Mutating a nanobody at its interface with PhoU

The starting design is a nanobody modelled against a largely helical patch of PhoU, a phosphate transport regulatory protein from Mycolicibacterium. Every structure and binding effect described here is a computational prediction, with no measurement behind it.

Target: MASDLRAVVAAIKNVADVERMGALALHVAKVVRRRHPAHALPEDVNGYFAEMGRIAVEIGDTTKSVVLERDPHQAAQLRHDDDAMDDLHRHLFTVLMDREWTHDVPSAVDVTLLGRYYERFADHAVEIARRVIYQATGATEIPD

Starting nanobody: EVQLVESGGGLVQAGGSLRLSCVASGISSISPWMAWYRQPPGNERDWVATIIGDSTDYADSVKGRFTVSRDNAKNTLYLQMNSLEPEDTATYYCWDYRKRIWGQGTLVTVSS

Computed backbone of the complex, before any changes:
């Protein structure tokens, strides 16, 4: 009885995190659509967003596997992917702020927003993983 | 086990050039997202250059003199270092952001 209620509460919270991940993906799509084709992002950041996109797809796939299989190794993979996303976002910020930015301000704003959307997408996936592993094992942290 | 192996370091006169290589051991490939770092003697490891797909970025101290590139057919990351200065003396490391592994380093010494 109590474990069934706890499982239902965890599922409700996981659904909320998945919904936020979807909303963040939609925000990314809206920025891309708004800028296409006339105002493409500067070429010097294309690699950053291509890699962020690749990581986000992997995060989505691994999150599905964590939810279905409750495997701590897959949850650890999500944390490593989140670390990679955080590093990429931090480096992108350095390009924008600590180096001579040669592009217009609207582009800098859009690059900043996109970076934040990807970072938050990964954060929600890690929260799902943490919750799933806690429910399965009682551990409060994802193992390394 | 995957390891990154740097090579190409050595002693060079100021104004000279070197090309460093970084290759993944075994059947692994290097990631689209790689970097070069360097550690001068007695100092912390400093960022030098990053390559992410087709995008590159450089520390101010090396911009215009160093070029990072990748040859996917050879599974190799390169750092072309031109107009070398004594301040470039360091152990150079490659870093794979996705695999989160360092190479063992290759020493570059630039003399006056």
């Amino acid at each position: 009885m109590a474990s069934d209620l706890r499982a239902v509460v965890a599922a409700i919270k996981n659904v909320a995190d998945v919904e936020r991940m979807g909303a963040l993906a939609l925000h990314v799509a809206k920025v891309v659509r708004r800028r296409h084709p006339a105002h493409a992002l500067p070429e010097d950041v294309n690699g950053y967003f291509a890699e962020m996109g690749r990581i986000a797809v992997e995060i989505g796939d691994t999150t599905k596997s964590v939810v279905l299989e409750r495997d701590p190794h897959q949850a650890a993979q999500l944390r490593h992917d989140d670390d990679a996303m955080d590093d990429l976002h931090r480096h992108l910020f350095t390009v924008l702020m600590d180096r001579e930015w040669t592009h217009d301000v609207p582009s800098a704003v859009d690059v900043t927003l996109l970076g934040r959307y990807y970072e938050r997408f990964a954060d929600h996936a890690v929260e799902i993983a943490r919750r799933v592993i806690y429910q399965a094992t009682g551990a409060t942290e994802i193992p390394d | 086990e995957v390891q990154l192996v740097e090579s190409g370091g050595g002693l060079v006169q100021a104004g000279g050039s070197l090309r460093l290589s970084c290759v993944a051991s075994g059947i692994s490939s290097i990631s689209p997202w790689m970097a070069w770092y360097r550690q001068p003697p007695g100092n912390e490891r400093d960022w030098v250059a990053t390559i992410i797909g087709d995008s590159t970025d450089y520390a101010d101290s090396v911009k215009g003199r160093f070029t990072v590139s990748r040859d996917n057919a050879k599974n190799t990351l390169y750092l072309q270092m031109n107009s070398l200065e004594p301040e470039d003396t360091a152990t150079y490391y490659c870093w794979d952001y996705r695999k989160r592994i360092w190479g063992q380093g290759t020493l570059v010494t630039v003399s006056s």

Numbering is sequential along each chain, with no antibody scheme. The binder's W33, in CDR1, lies against target E51, A84, D87 and L88, while its framework W47 and CDR2 T50 meet target H91. Further along CDR2, I52 and S55 sit by target G47 and Y48, and D57 joins framework D60 in pairing with target R99. In CDR3, Y97, R98 and R100 face an acidic surface.

T50V/R98S is predicted to be unfavorable for binding. Binder T50 loses the hydroxyl it carries beside target H91, and serine cannot replace the salt bridges from binder R98 to target E51, E58 and D81. The lost charge is a likely cause, but the mutations are not separated and the variant has no reliable pose.

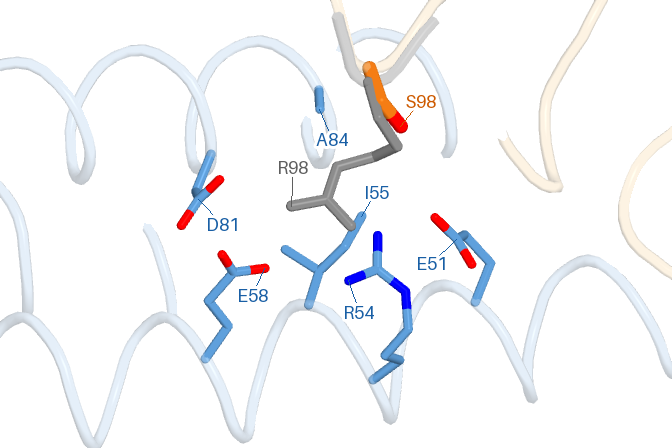
R98S near target E51, E58 and D81, with the old side chain gray, the new one orange and target residues blue. These views use one predicted model apiece and draw its polar contacts as dashes; the text follows the consensus of the predictions, so the two can differ.

With T50Y in place, the binder is expected to bind worse than the incumbent, the best design so far. Threonine rests against target H91, and tyrosine may be too long for that space, though the placement is too uncertain to show it.

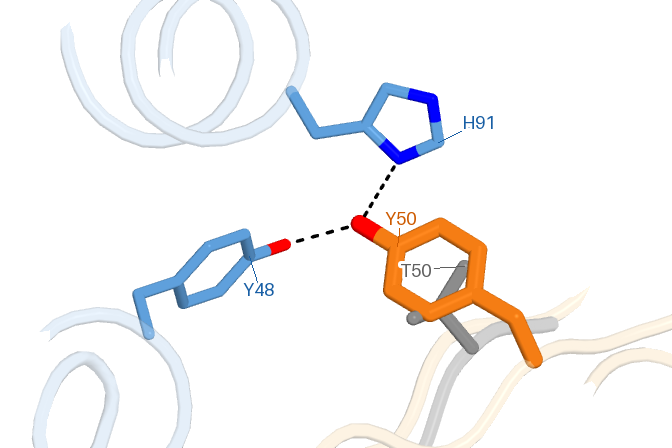
T50Y beside target Y48 and H91.

The R100D variant has weaker predicted binding than the incumbent. Binder R100 forms a salt bridge with target D87, so aspartate puts a negative charge where a positive one had a partner. Repulsion is a reasonable inference, although no dependable pose emerges.

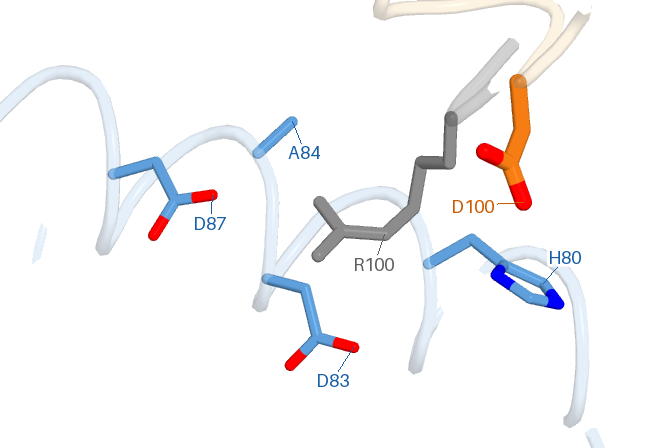
R100D near target H80, D83 and D87.

S55R/Y58R weakens modelled binding and leaves the docking uncertain. Binder S55 hydrogen-bonds to the target backbone at E43, D44 and G47, a close approach that probably suits a small side chain. Binder Y58 only grazes target R99, where another arginine could be repelled.

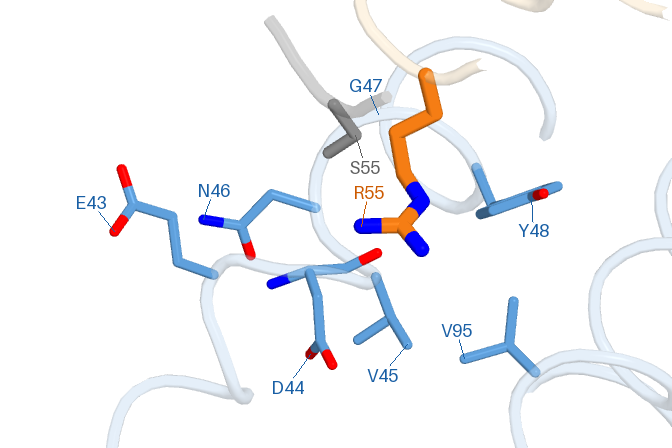
S55R beside target E43, D44, G47 and Y48.

D57Y/R98K looks unfavorable in the prediction. Tyrosine removes the charge that pairs binder D57 with target R99. Lysine keeps position 98 positive, but lacks arginine's broad guanidinium group for bridging several carboxylates. Without a trustworthy pose, either could be responsible.

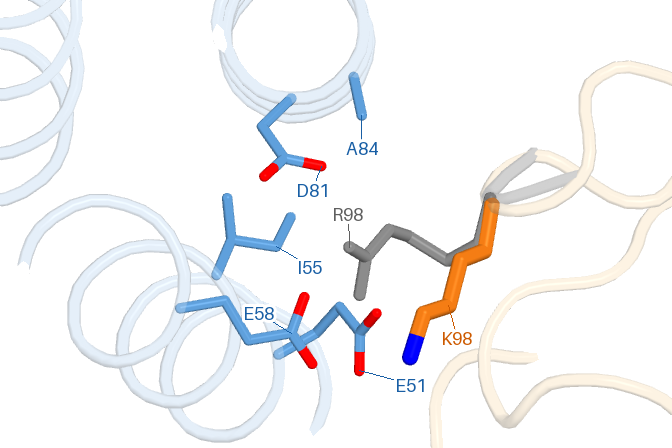
R98K laid onto the earlier design's pose, near target E51, E58 and D81.

For I52L/Y97H, the computed call is unfavorable. Leucine shifts the branching of a binder side chain that fits against target G47, Y48 and E51, and histidine shrinks the ring lying on target D87. The new contacts are unresolved, so the cause stays open.

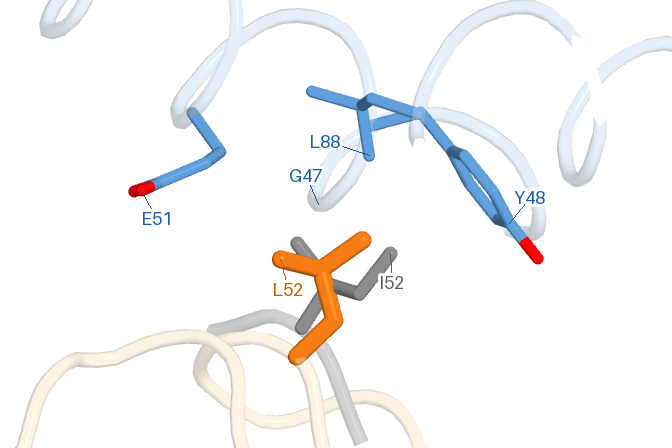
I52L among target G47, Y48, E51 and L88.

Carrying D57H/R100Y, the binder is predicted to bind worse. Both mutations replace a salt-bridging residue with a mostly neutral ring, one facing target R99 and the other target D87. Weaker electrostatic attraction would fit, but the model settles on no clear arrangement.

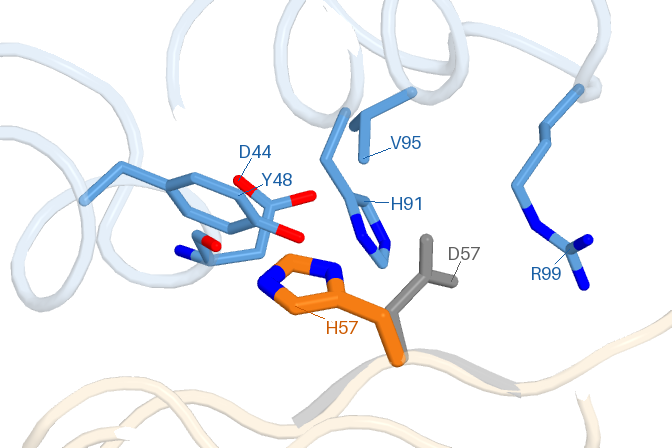
D57H laid onto the earlier design's pose, near target Y48, H91 and R99.

Modelled binding of W33V/S55Y is weaker than the incumbent's. Valine can cover little of the target surface that binder W33 spans from E51 to L88, and tyrosine adds bulk where serine approaches the target backbone. Both explanations are tentative, since the variant cannot be placed reliably.

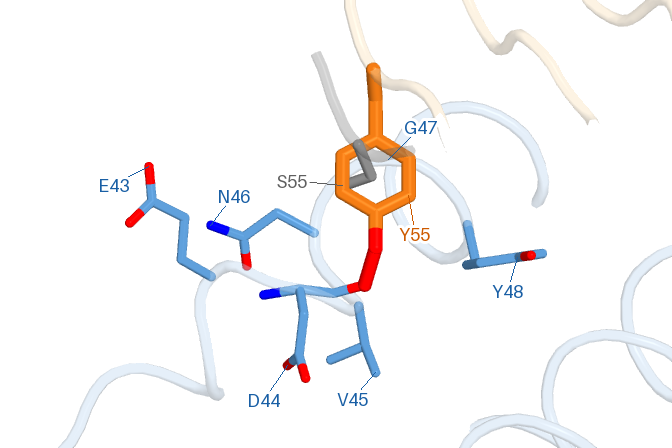
S55Y beside target E43, D44, G47 and Y48.

A59E leaves predicted binding about as it is. Neither alanine nor glutamate makes lasting contact with the target. Binder K63 no longer sits near the like charge of target R99, but this brings no evident gain, and the starting design remains the incumbent.

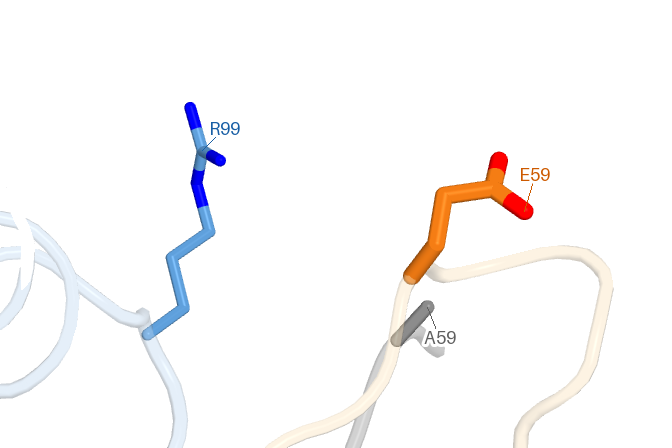
A59E with target R99.

T50H/I52V appears strongly favorable in the prediction and becomes the incumbent. Binder H50 keeps the contact with target H91, and also packs against and hydrogen-bonds to target Y48. Histidine may offer a reach and bonding geometry that threonine, valine and tyrosine lack here. Binder V52 retains isoleucine's contacts and adds target L88. The gain belongs to the pair, and it comes even though the salt bridge from binder R100 to target D87 drops out of this model.

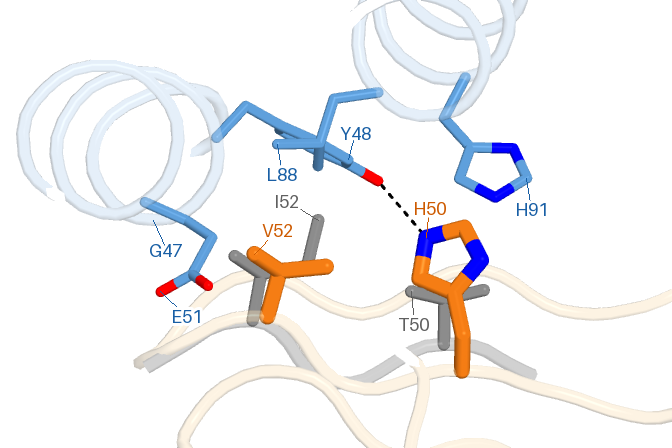
T50H and I52V among target G47, Y48, E51, L88 and H91.

V52A/R98L is computed to be strongly unfavorable, with no credible pose. Alanine trims away the packing of binder V52 against target Y48 and L88, while leucine leaves target E51, E58 and D81 without their positive partner. Any relief from removing a like charge near target R54 apparently fails to compensate.

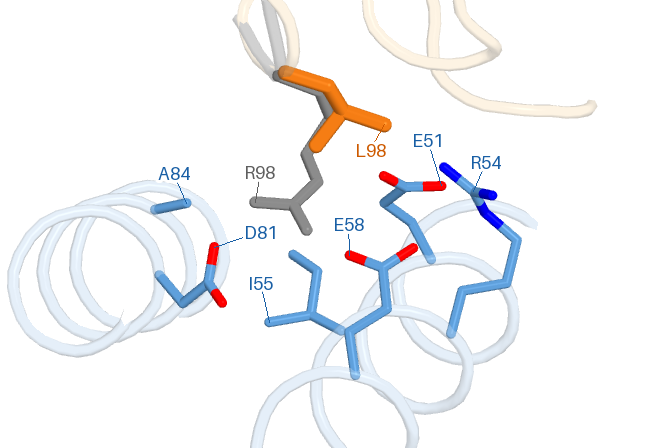
R98L laid onto the earlier design's pose, near target E51, R54, E58 and D81.

With D57N/Y97H, the binder is expected to bind better, and both mutations are kept. In the incumbent, binder D57 only brushes target Y48 and T94, whereas asparagine, whose amide can donate a hydrogen bond, makes one to T94. Binder H97 has only a light touch on target D87, much like the tyrosine. Meanwhile binder R98 shifts onto target R54, losing I55 and its bridges to E58 and D81, so the contacts only partly explain the gain. Y97H also appeared in a losing pair with I52L, so its own contribution is unknown.

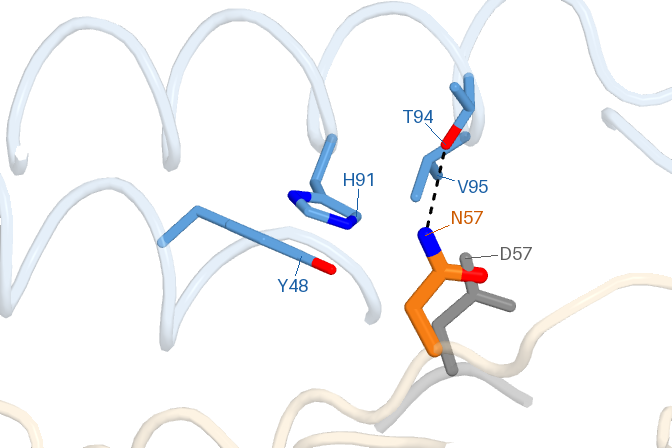
D57N near target Y48, H91, T94 and V95.

The V52F/R98W variant has far weaker predicted binding than the incumbent. Phenylalanine probably crowds the space that binder V52 fills by target G47 and Y48, and tryptophan puts a large neutral ring into a charged region. No convincing pose is available to tell these effects apart.

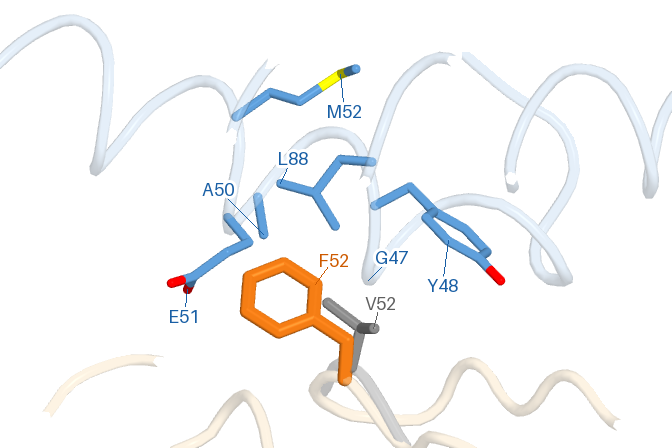
V52F laid onto the earlier design's pose, among target G47, Y48, E51 and L88.

W33Y strengthens modelled binding and is carried forward. Tryptophan packs against target E51, A84, D87 and L88. Tyrosine keeps the last two, adds H91, and hydrogen-bonds to H91 and to the backbone of D87 and L88. An aromatic ring tipped with a hydroxyl seems to suit this partly polar surface. Nearby, binder P32 settles against target E51 and R54, and binder H97 bonds to target D87. The gain survives the loss of the binder's W47 contact with target H91, its N57 bond to T94 and its R98 packing on R54.

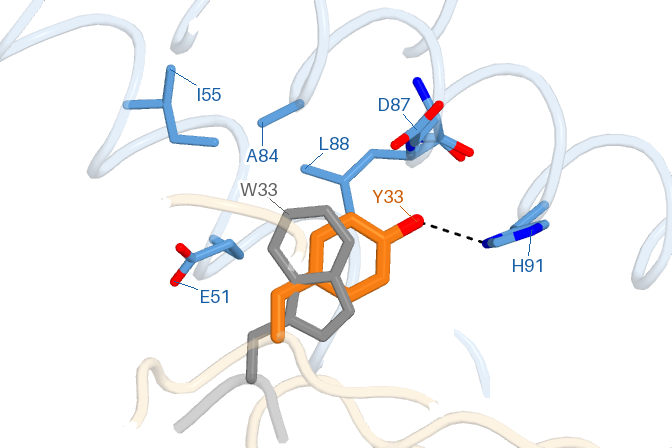
W33Y among target E51, A84, D87, L88 and H91.

R100V seems strongly unfavorable to predicted binding. In the incumbent, binder R100 lies along target H80 and D83 and again forms a salt bridge with D87. Valine has neither the length nor the charge for this, which plausibly explains the drop, though its own placement is uncertain.

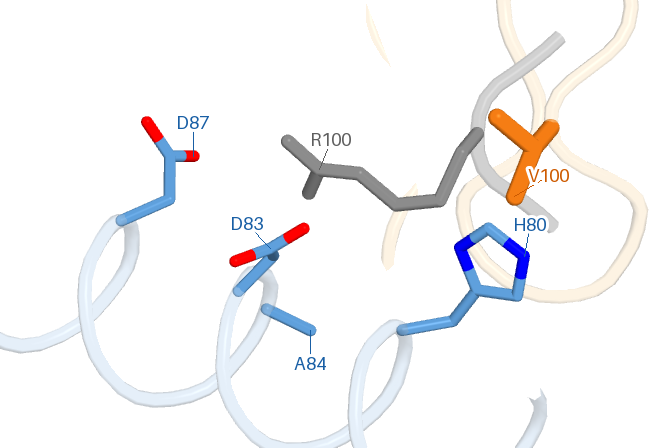
R100V near target H80, D83 and D87.

For T56Y/R100T, the computed call is strongly unfavorable. Binder position 56 only skims target Y48 with either side chain. T100 keeps target H80 but loses D83 and the D87 salt bridge. Binder Y33 also loses its bonds to the target backbone, and binder P32 its contact with target E51. The other results at position 100 point to the missing arginine, but T56Y is not cleared.

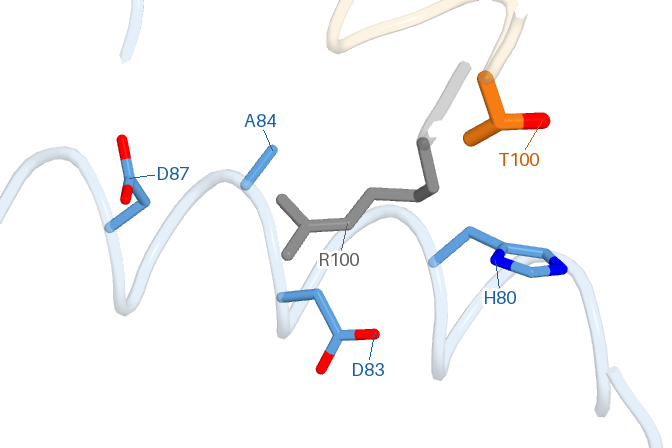
R100T near target H80, D83 and D87.

The best design overall is W33Y/T50H/I52V/D57N/Y97H, which has a confidently modelled interface and is predicted to bind far better than the start.

Final nanobody: EVQLVESGGGLVQAGGSLRLSCVASGISSISPYMAWYRQPPGNERDWVAHIVGDSTNYADSVKGRFTVSRDNAKNTLYLQMNSLEPEDTATYYCWDHRKRIWGQGTLVTVSS

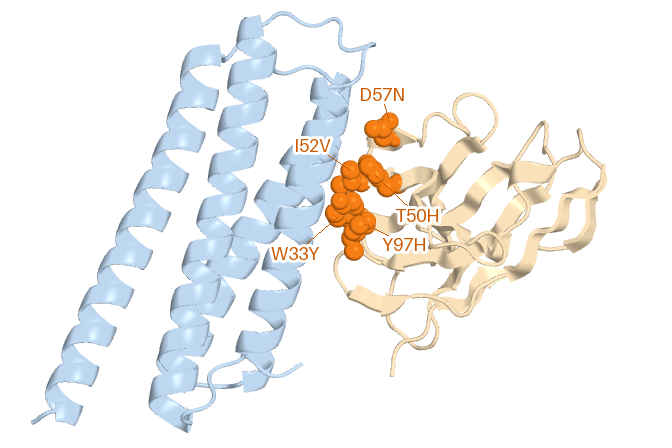
The whole final complex, with the target pale blue, the binder pale orange and side chains that differ from the start as orange spheres.

The predictions favor a binder that combines packing with hydrogen bonds around target Y48, D87, L88 and H91. That means tyrosine at binder position 33, histidine at 50, a compact branched valine at 52 and a small serine at 55 against the target backbone. N57 and H97 are favored as a pair, with less evidence for either alone.

The acidic surface appears to want long, positive side chains. In the final model, binder R98 again bridges target E51, E58 and D81, and binder R100 pairs with D87. Every design replacing either arginine is predicted to bind worse, although only R100 is tested alone. The models argue against removing those charges or putting tyrosine at 50 and, less directly because the mutations come in pairs, against bulky residues at 52 or 55 and much smaller ones at 33 or 52.